Nanobody substitutions against a KTSC domain-containing protein

The target is a bacterial KTSC domain-containing protein.

Target sequence: MEMIPVNSSNLAAIGYDPDSAVLYIEFKDGSAYEYFDVPQHEYDGLMAADSHGTYAHQNIYKRYRQNKIR

Starting nanobody, numbered sequentially along its chain: EVQLVESGGGLVQPGGSLRLSCAASGFTFSHHVMSWVRQAPGKGLEWIGRIFSAGNTEYNPSLQSLVTISRDNSKNTLYLQMNSLRAEDTATYYCARMKTFRIDRFDYWGQGTTVTVSS

Modelled complex:
Amino acid sequence: MEMIPVNSSNLAAIGYDPDSAVLYIEFKDGSAYEYFDVPQHEYDGLMAADSHGTYAHQNIYKRYRQNKIR
Amino acid sequence: EVQLVESGGGLVQPGGSLRLSCAASGFTFSHHVMSWVRQAPGKGLEWIGRIFSAGNTEYNPSLQSLVTISRDNSKNTLYLQMNSLRAEDTATYYCARMKTFRIDRFDYWGQGTTVTVSS
């Protein structure tokens, strides 16, 4: 899957697999996470947001099951 | 067409060092997580490590002290630096593009380059 670089104080890149509905985030601190069962419209909203970090905080981190990759 | 072409393999003496290269084409290299994987003769695949799109690395703990993965996005090239090589490091080395963040999920890999560590 492709990781799209973003301009954010905390996020480095965001990727999405629509077939599995998994959202991938690389953070600037070197950590990386998967978020499960994320619908396409949520990914679209995240990528269109003025602040990727604020959007993720409000709509992603607490709503979807996650797995820390690193 | 996605292509990954490994190079830099050859014969090296025990204790020696070698840098392998992987030339990538046909995709936006800088947007992908990349891995190195090896296969010793008669053995299964062994994951060496990976480099994330933002440049952070993760290594197989058993190889961590011997290897360094880097990338040059301006040249679409992935590198594997190997030091203090031993006979058990004799293998075919592959670069691979990761399909997901799972270390056993690759969608493309090259034909490999062979490293032989021998006196």

All structures here are predicted, and the binding outcomes are computed from them rather than measured.

In the binder's CDR1, His32 hydrogen-bonds to the backbone of target Met1 and rests against Glu2. What does tyrosine in place of His32 do?

Result: Predicted binding is about the same, and the starting design remains the running best. Tyrosine contacts both target residues without the hydrogen bond, while binder Met98 gains a backbone bond to Met1 and binder Phe101 loses target Ala32. These changes may offset each other.

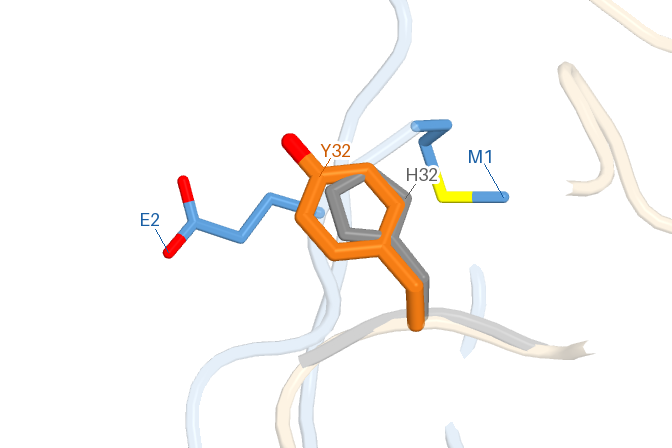
Tyrosine in place of His32 beside target Met1 and Glu2, with the old side chain gray, the new one orange and target residues blue. These views use one predicted model apiece and draw its polar contacts as dashes; a bond that most other predictions lack is treated as absent in the text.

Binder Arg50 in CDR2 only grazes target Ile69, and Thr100 in CDR3 brushes target Met1 and Tyr24. How does a design fare with alanine in place of Arg50 and valine in place of Thr100?

Result: It comes out far behind in the prediction, with no reliable placement on the target. Such faint original contacts do not explain the loss, and the effects of the two substitutions cannot be separated.

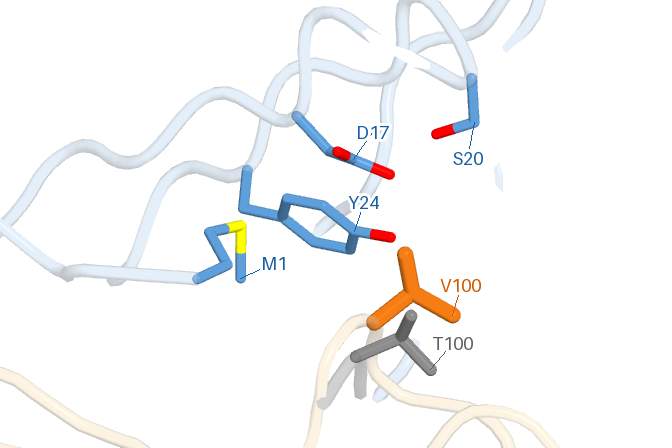
Valine in place of Thr100, with target Met1, Asp17, Ser20 and Tyr24.

What happens with tyrosine in place of Arg50 alone, at the binder's glancing contact with target Ile69?

Result: The design is far less likely to bind, by the model, and its position is uncertain. Arg50 seems to matter more than its contacts suggest, perhaps by supporting the binder's loops or supplying positive charge near an acidic target.

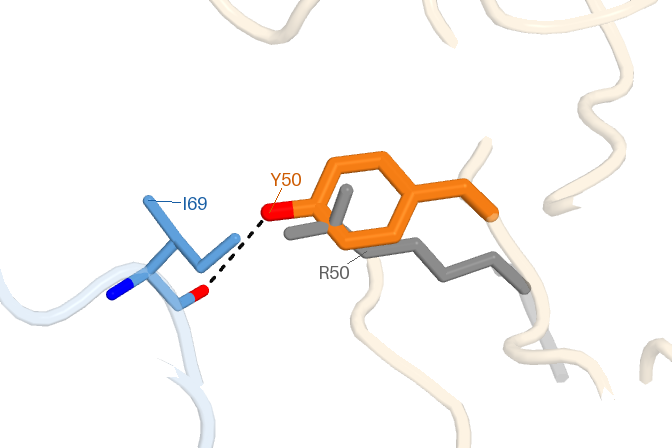
Tyrosine in place of Arg50, near target Ile69.

Binder His31 in CDR1 hydrogen-bonds to target Glu2, pairs backbones with Met3 and touches Pro5. Ser53 in CDR2 touches target Met3 and bonds to Glu26 through both side chain and backbone. What follows from isoleucine in place of His31 with aspartate in place of Ser53?

Result: The pair is predicted to weaken binding greatly, and no dependable complex emerges. Isoleucine cannot make histidine's side-chain hydrogen bond, and aspartate may repel target Glu26, so either could be responsible.

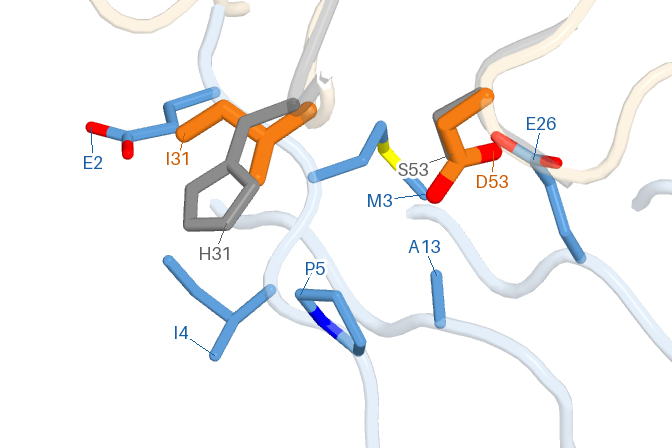
Isoleucine in place of His31 and aspartate in place of Ser53, overlaid on the earlier pose near target Glu2, Met3, Pro5 and Glu26.

Binder Ser53 meets target Met3 and Glu26, while His32 meets target Met1 and Glu2. What about valine in place of Ser53 together with tyrosine in place of His32?

Result: This design comes out ahead in the prediction and becomes the running best, carrying both substitutions forward. Val53 keeps the backbone bond to target Glu26 and nestles against Met3 and Ala13. Tyr32 lies against target Met1 and Glu2, and binder Met98 again bonds to Met1. Since tyrosine alone changes little, the gain probably comes from valine fitting a small nonpolar patch.

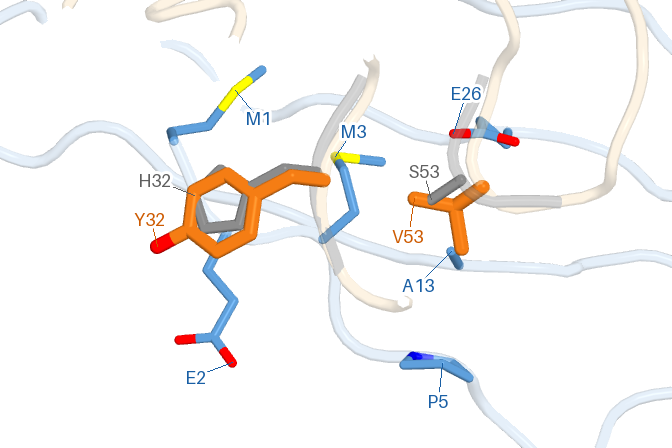
Valine in place of Ser53 and tyrosine in place of His32, with target Met1, Glu2, Met3, Ala13 and Glu26.

Phe101 in the binder's CDR3 sits among target Met1, Met3, Tyr24, Ala32 and Ile69. How does tryptophan in place of Phe101 compare?

Result: Tryptophan is predicted to strengthen binding and joins the running best. It keeps those contacts and also reaches target Glu26 and Tyr33. Elsewhere, binder Asn56 gains contact with target Arg70, and binder Arg102 loses a salt bridge to target Glu34. The larger ring probably covers this mostly hydrophobic surface more fully.

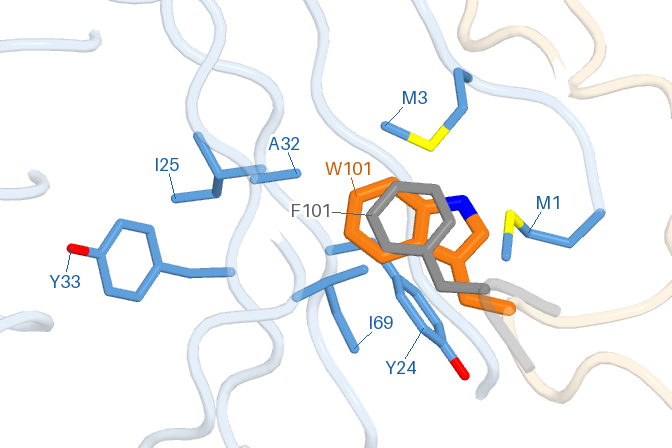
Tryptophan in place of Phe101, among target Met1, Met3, Tyr24, Ala32, Tyr33 and Ile69.

Binder Val53 now touches target Met3 and bonds through its backbone to Glu26. What is the effect of leucine in place of Val53?

Result: The substitution is expected to hurt, so valine stays. Leucine makes the same contacts, while binder Trp101 trades target Tyr33 for Ile25. The contacts give no clear cause, though a longer side chain may fit the space less well.

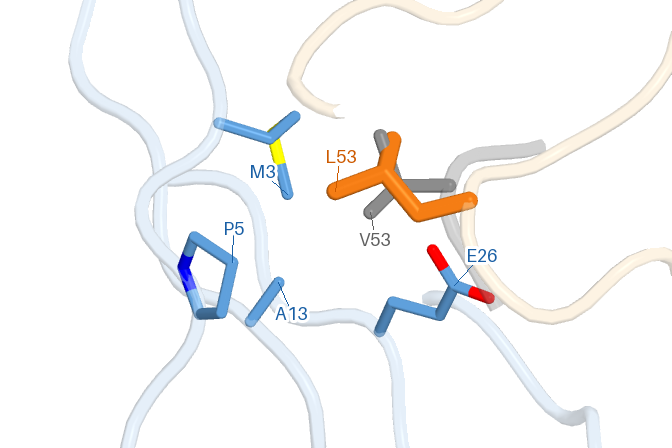
Leucine in place of Val53, with target Met3, Pro5, Ala13 and Glu26.

Asn56 in the binder's CDR2 lies against target Gly30 and Arg70. Does glutamine in place of Asn56 make a difference?

Result: The prediction is essentially level, and the running best keeps asparagine. Glutamine touches the same residues, and binder Val53 picks up target Ala13. There appears to be room for either amide.

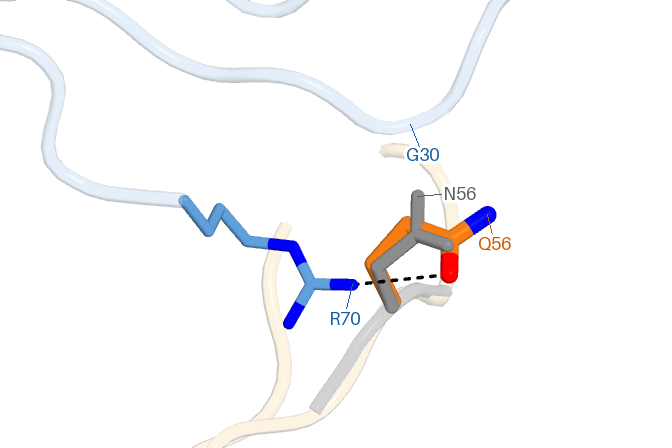
Glutamine in place of Asn56, beside target Gly30 and Arg70.

Binder His31 hydrogen-bonds to target Glu2, leans on Pro5 and pairs backbones with Met3. How does tryptophan in place of His31 fare?

Result: It is predicted to impair binding and is not kept. Tryptophan preserves the backbone pairing and adds contact with target Ile4, but the hydrogen bond to Glu2 disappears, as does the bond from binder Met98 to target Met1. The extra surface apparently does not repay those losses.

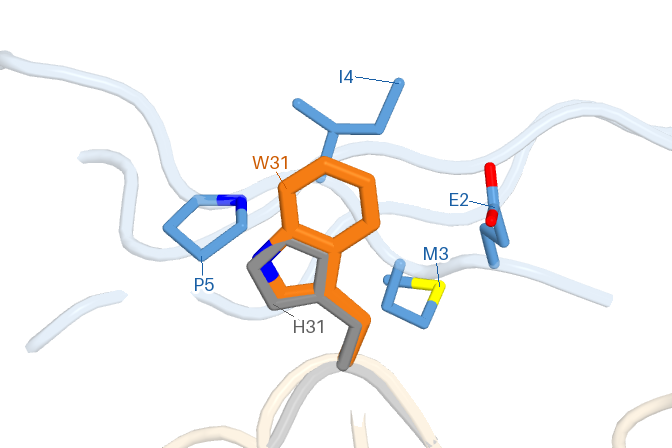
Tryptophan in place of His31, along target Glu2, Met3, Ile4 and Pro5.

The ring of Phe52 in the binder's CDR2 rests against target Glu26, Ile69 and Arg70. What does lysine in place of Phe52 bring?

Result: By the model, binding becomes far less likely, and the binder cannot be placed with confidence. Although lysine could in principle pair with Glu26, it lacks the flat ring and may be repelled by Arg70.

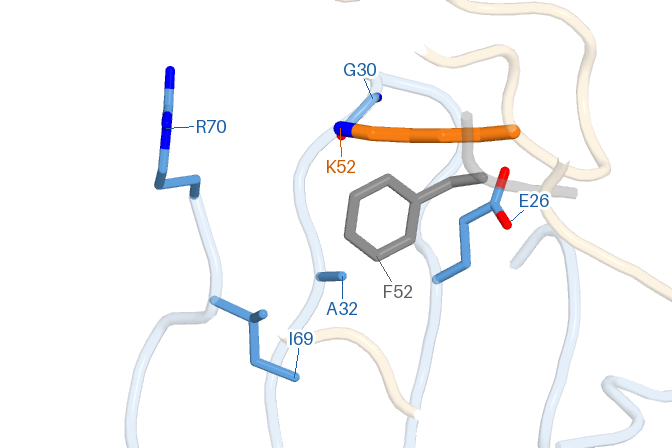
Lysine in place of Phe52, with target Glu26, Ile69 and Arg70.

In CDR3, binder Lys99 pairs backbones with target Met1, and Trp101 spans target Met1, Met3, Tyr24, Glu26, Ala32, Tyr33 and Ile69. What comes of arginine in place of Lys99 with phenylalanine in place of Trp101?

Result: The design comes out behind the running best in the prediction. Arg99 retains the backbone bond, but Phe101 does not reach target Glu26 or Tyr33. The earlier comparison at position 101 points to the smaller ring, though arginine's own effect is unknown.

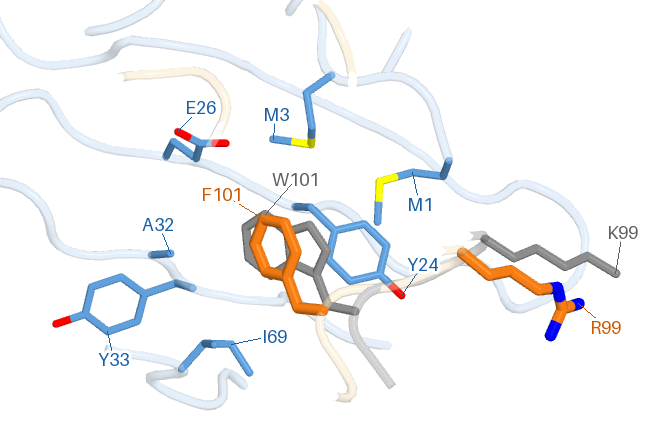
Phenylalanine in place of Trp101 and arginine in place of Lys99, with target Met1, Met3, Tyr24, Glu26 and Tyr33.

Glu58 in the binder's CDR2 makes only marginal contact with target Ile69. What happens with aspartate in place of Glu58?

Result: Aspartate is predicted to improve binding and enters the running best. It forms a salt bridge with target Arg70, and binder Trp101 gains target Ile25. As the charge is unchanged, the shorter side chain probably holds the carboxylate in a better position.

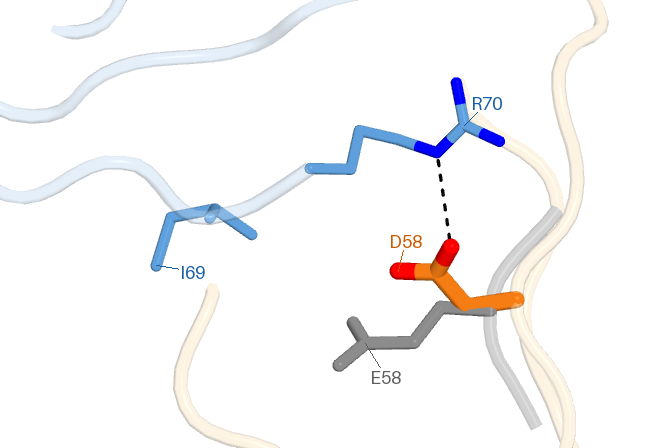
Aspartate in place of Glu58, near target Ile69 and Arg70.

Arg105 in the binder's CDR3 has no consistent contact with the target. What does reversing its charge, with aspartate in place of Arg105, do?

Result: Expected binding hardly moves, and arginine stays. Aspartate also finds no lasting partner, although binder Trp101 loses target Ile25. This position is probably too far from the target for its charge to matter much.

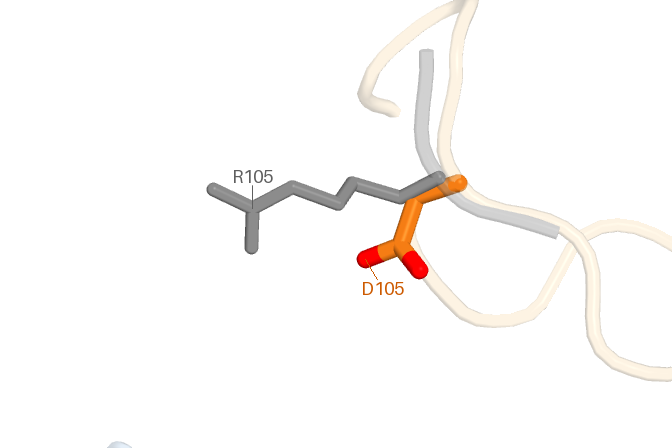
Aspartate in place of Arg105, with no target residue close enough to be drawn.

Binder Phe52 now contacts target Glu26 and Arg70. How does the design respond to proline in place of Phe52?

Result: Proline is expected to hurt badly. It only skims those residues, binder Trp101 loses target Met3 and Ile25, and binder Asn56 exchanges its packing against Arg70 for a backbone hydrogen bond. Removing the ring and constraining the backbone may unsettle the neighboring contacts.

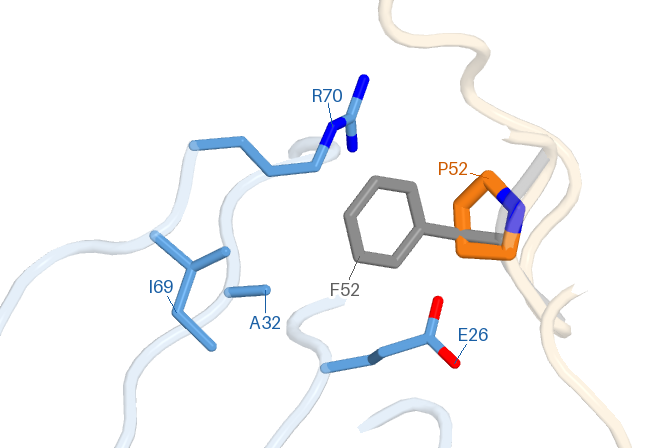
Proline in place of Phe52, with target Glu26, Ala32, Ile69 and Arg70.

Binder His31 still hydrogen-bonds to target Glu2, touches Pro5 and pairs with the Met3 backbone. What about arginine in place of His31?

Result: This substitution is predicted to weaken binding, so histidine remains. Arginine forms a salt bridge with Glu2 and keeps the other contacts, which leaves the loss unexplained. Since tryptophan also falls behind, histidine's compact, polar ring may simply fit better.

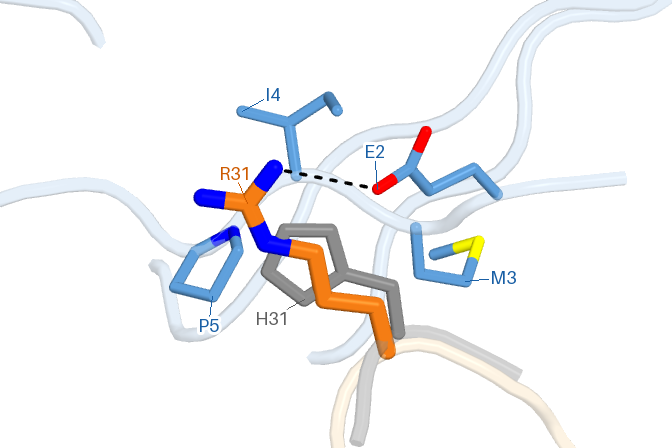
Arginine in place of His31, along target Glu2, Met3, Ile4 and Pro5.

Binder Phe52 lies against target Glu26 and Arg70, while its neighbor Val53 touches target Met3 and bonds to Glu26. What follows from tyrosine in place of Phe52 with alanine in place of Val53?

Result: The prediction puts this design far behind, without a trustworthy binding position. The added hydroxyl may be hard to accommodate, or alanine may leave a gap beside Met3, but neither substitution is tested alone.

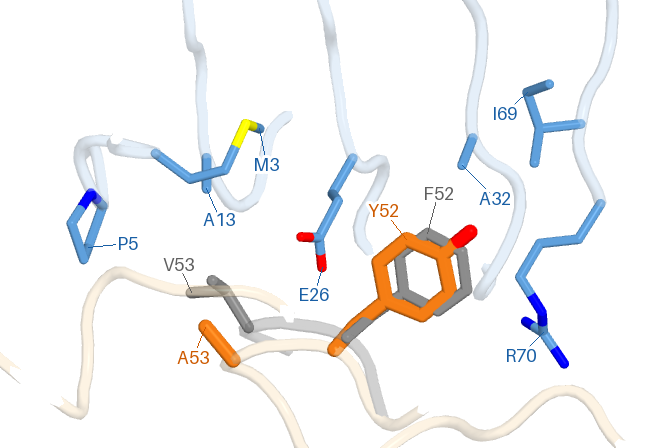
Tyrosine in place of Phe52 and alanine in place of Val53, overlaid on the earlier pose near target Met3, Ala13, Glu26 and Arg70.

Binder Arg50 lightly brushes target Ile69, and Asn56 rests on target Gly30 and Arg70. How does asparagine in place of Arg50 fare alongside serine in place of Asn56?

Result: Together they are predicted to impair binding severely, and the running best stands. Asn50 makes no stable contact, and Ser56 scarcely reaches Gly30 and Arg70. Binder Trp101 loses target Met3, Ile25 and Glu26, although binder Arg102 regains its salt bridge to target Glu34. The loss fits the other designs lacking Arg50, but serine may contribute.

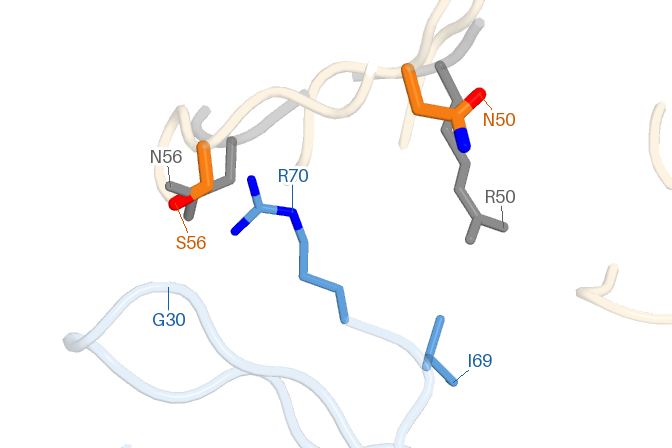
Serine in place of Asn56 and asparagine in place of Arg50, with target Gly30, Ile69 and Arg70.

The best design overall carries tyrosine in place of His32, valine in place of Ser53, aspartate in place of Glu58 and tryptophan in place of Phe101. It comes out far ahead of the start in the prediction, with a confidently modelled interface.

Its sequence: EVQLVESGGGLVQPGGSLRLSCAASGFTFSHYVMSWVRQAPGKGLEWIGRIFVAGNTDYNPSLQSLVTISRDNSKNTLYLQMNSLRAEDTATYYCARMKTWRIDRFDYWGQGTTVTVSS

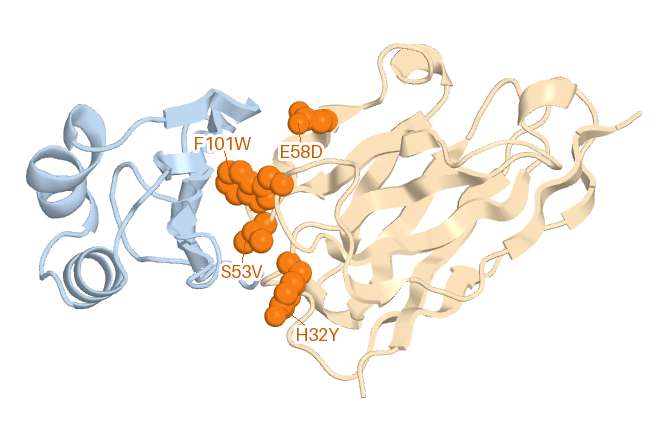
The whole final complex, with the target pale blue, the binder pale orange and side chains that differ from the start as orange spheres.

Against this target, the predictions favor a large aromatic side chain at binder position 101, where tryptophan covers target Met3 and the strand surface around Tyr24, Ala32 and Ile69. In CDR2 they favor phenylalanine at 52 against target Glu26 and Arg70, a compact hydrophobic valine at 53 beside target Met3, and a short acid at 58 to pair with Arg70. In CDR1, histidine at 31 suits target Glu2.

Backbone hydrogen bonds complete the modelled interface, linking binder His31 to target Met3, Met98 and Lys99 to target Met1, Val53 and Ala54 to target Glu26, and Thr57 to target Arg70. There is latitude for histidine or tyrosine at binder position 32, either amide at 56, and arginine or aspartate at 105.

The predictions argue against bulkier residues at binder position 31, leucine at 53, and lysine or proline at 52. They also favor keeping Arg50, because every design that replaces it falls far behind, despite how little it touches the target.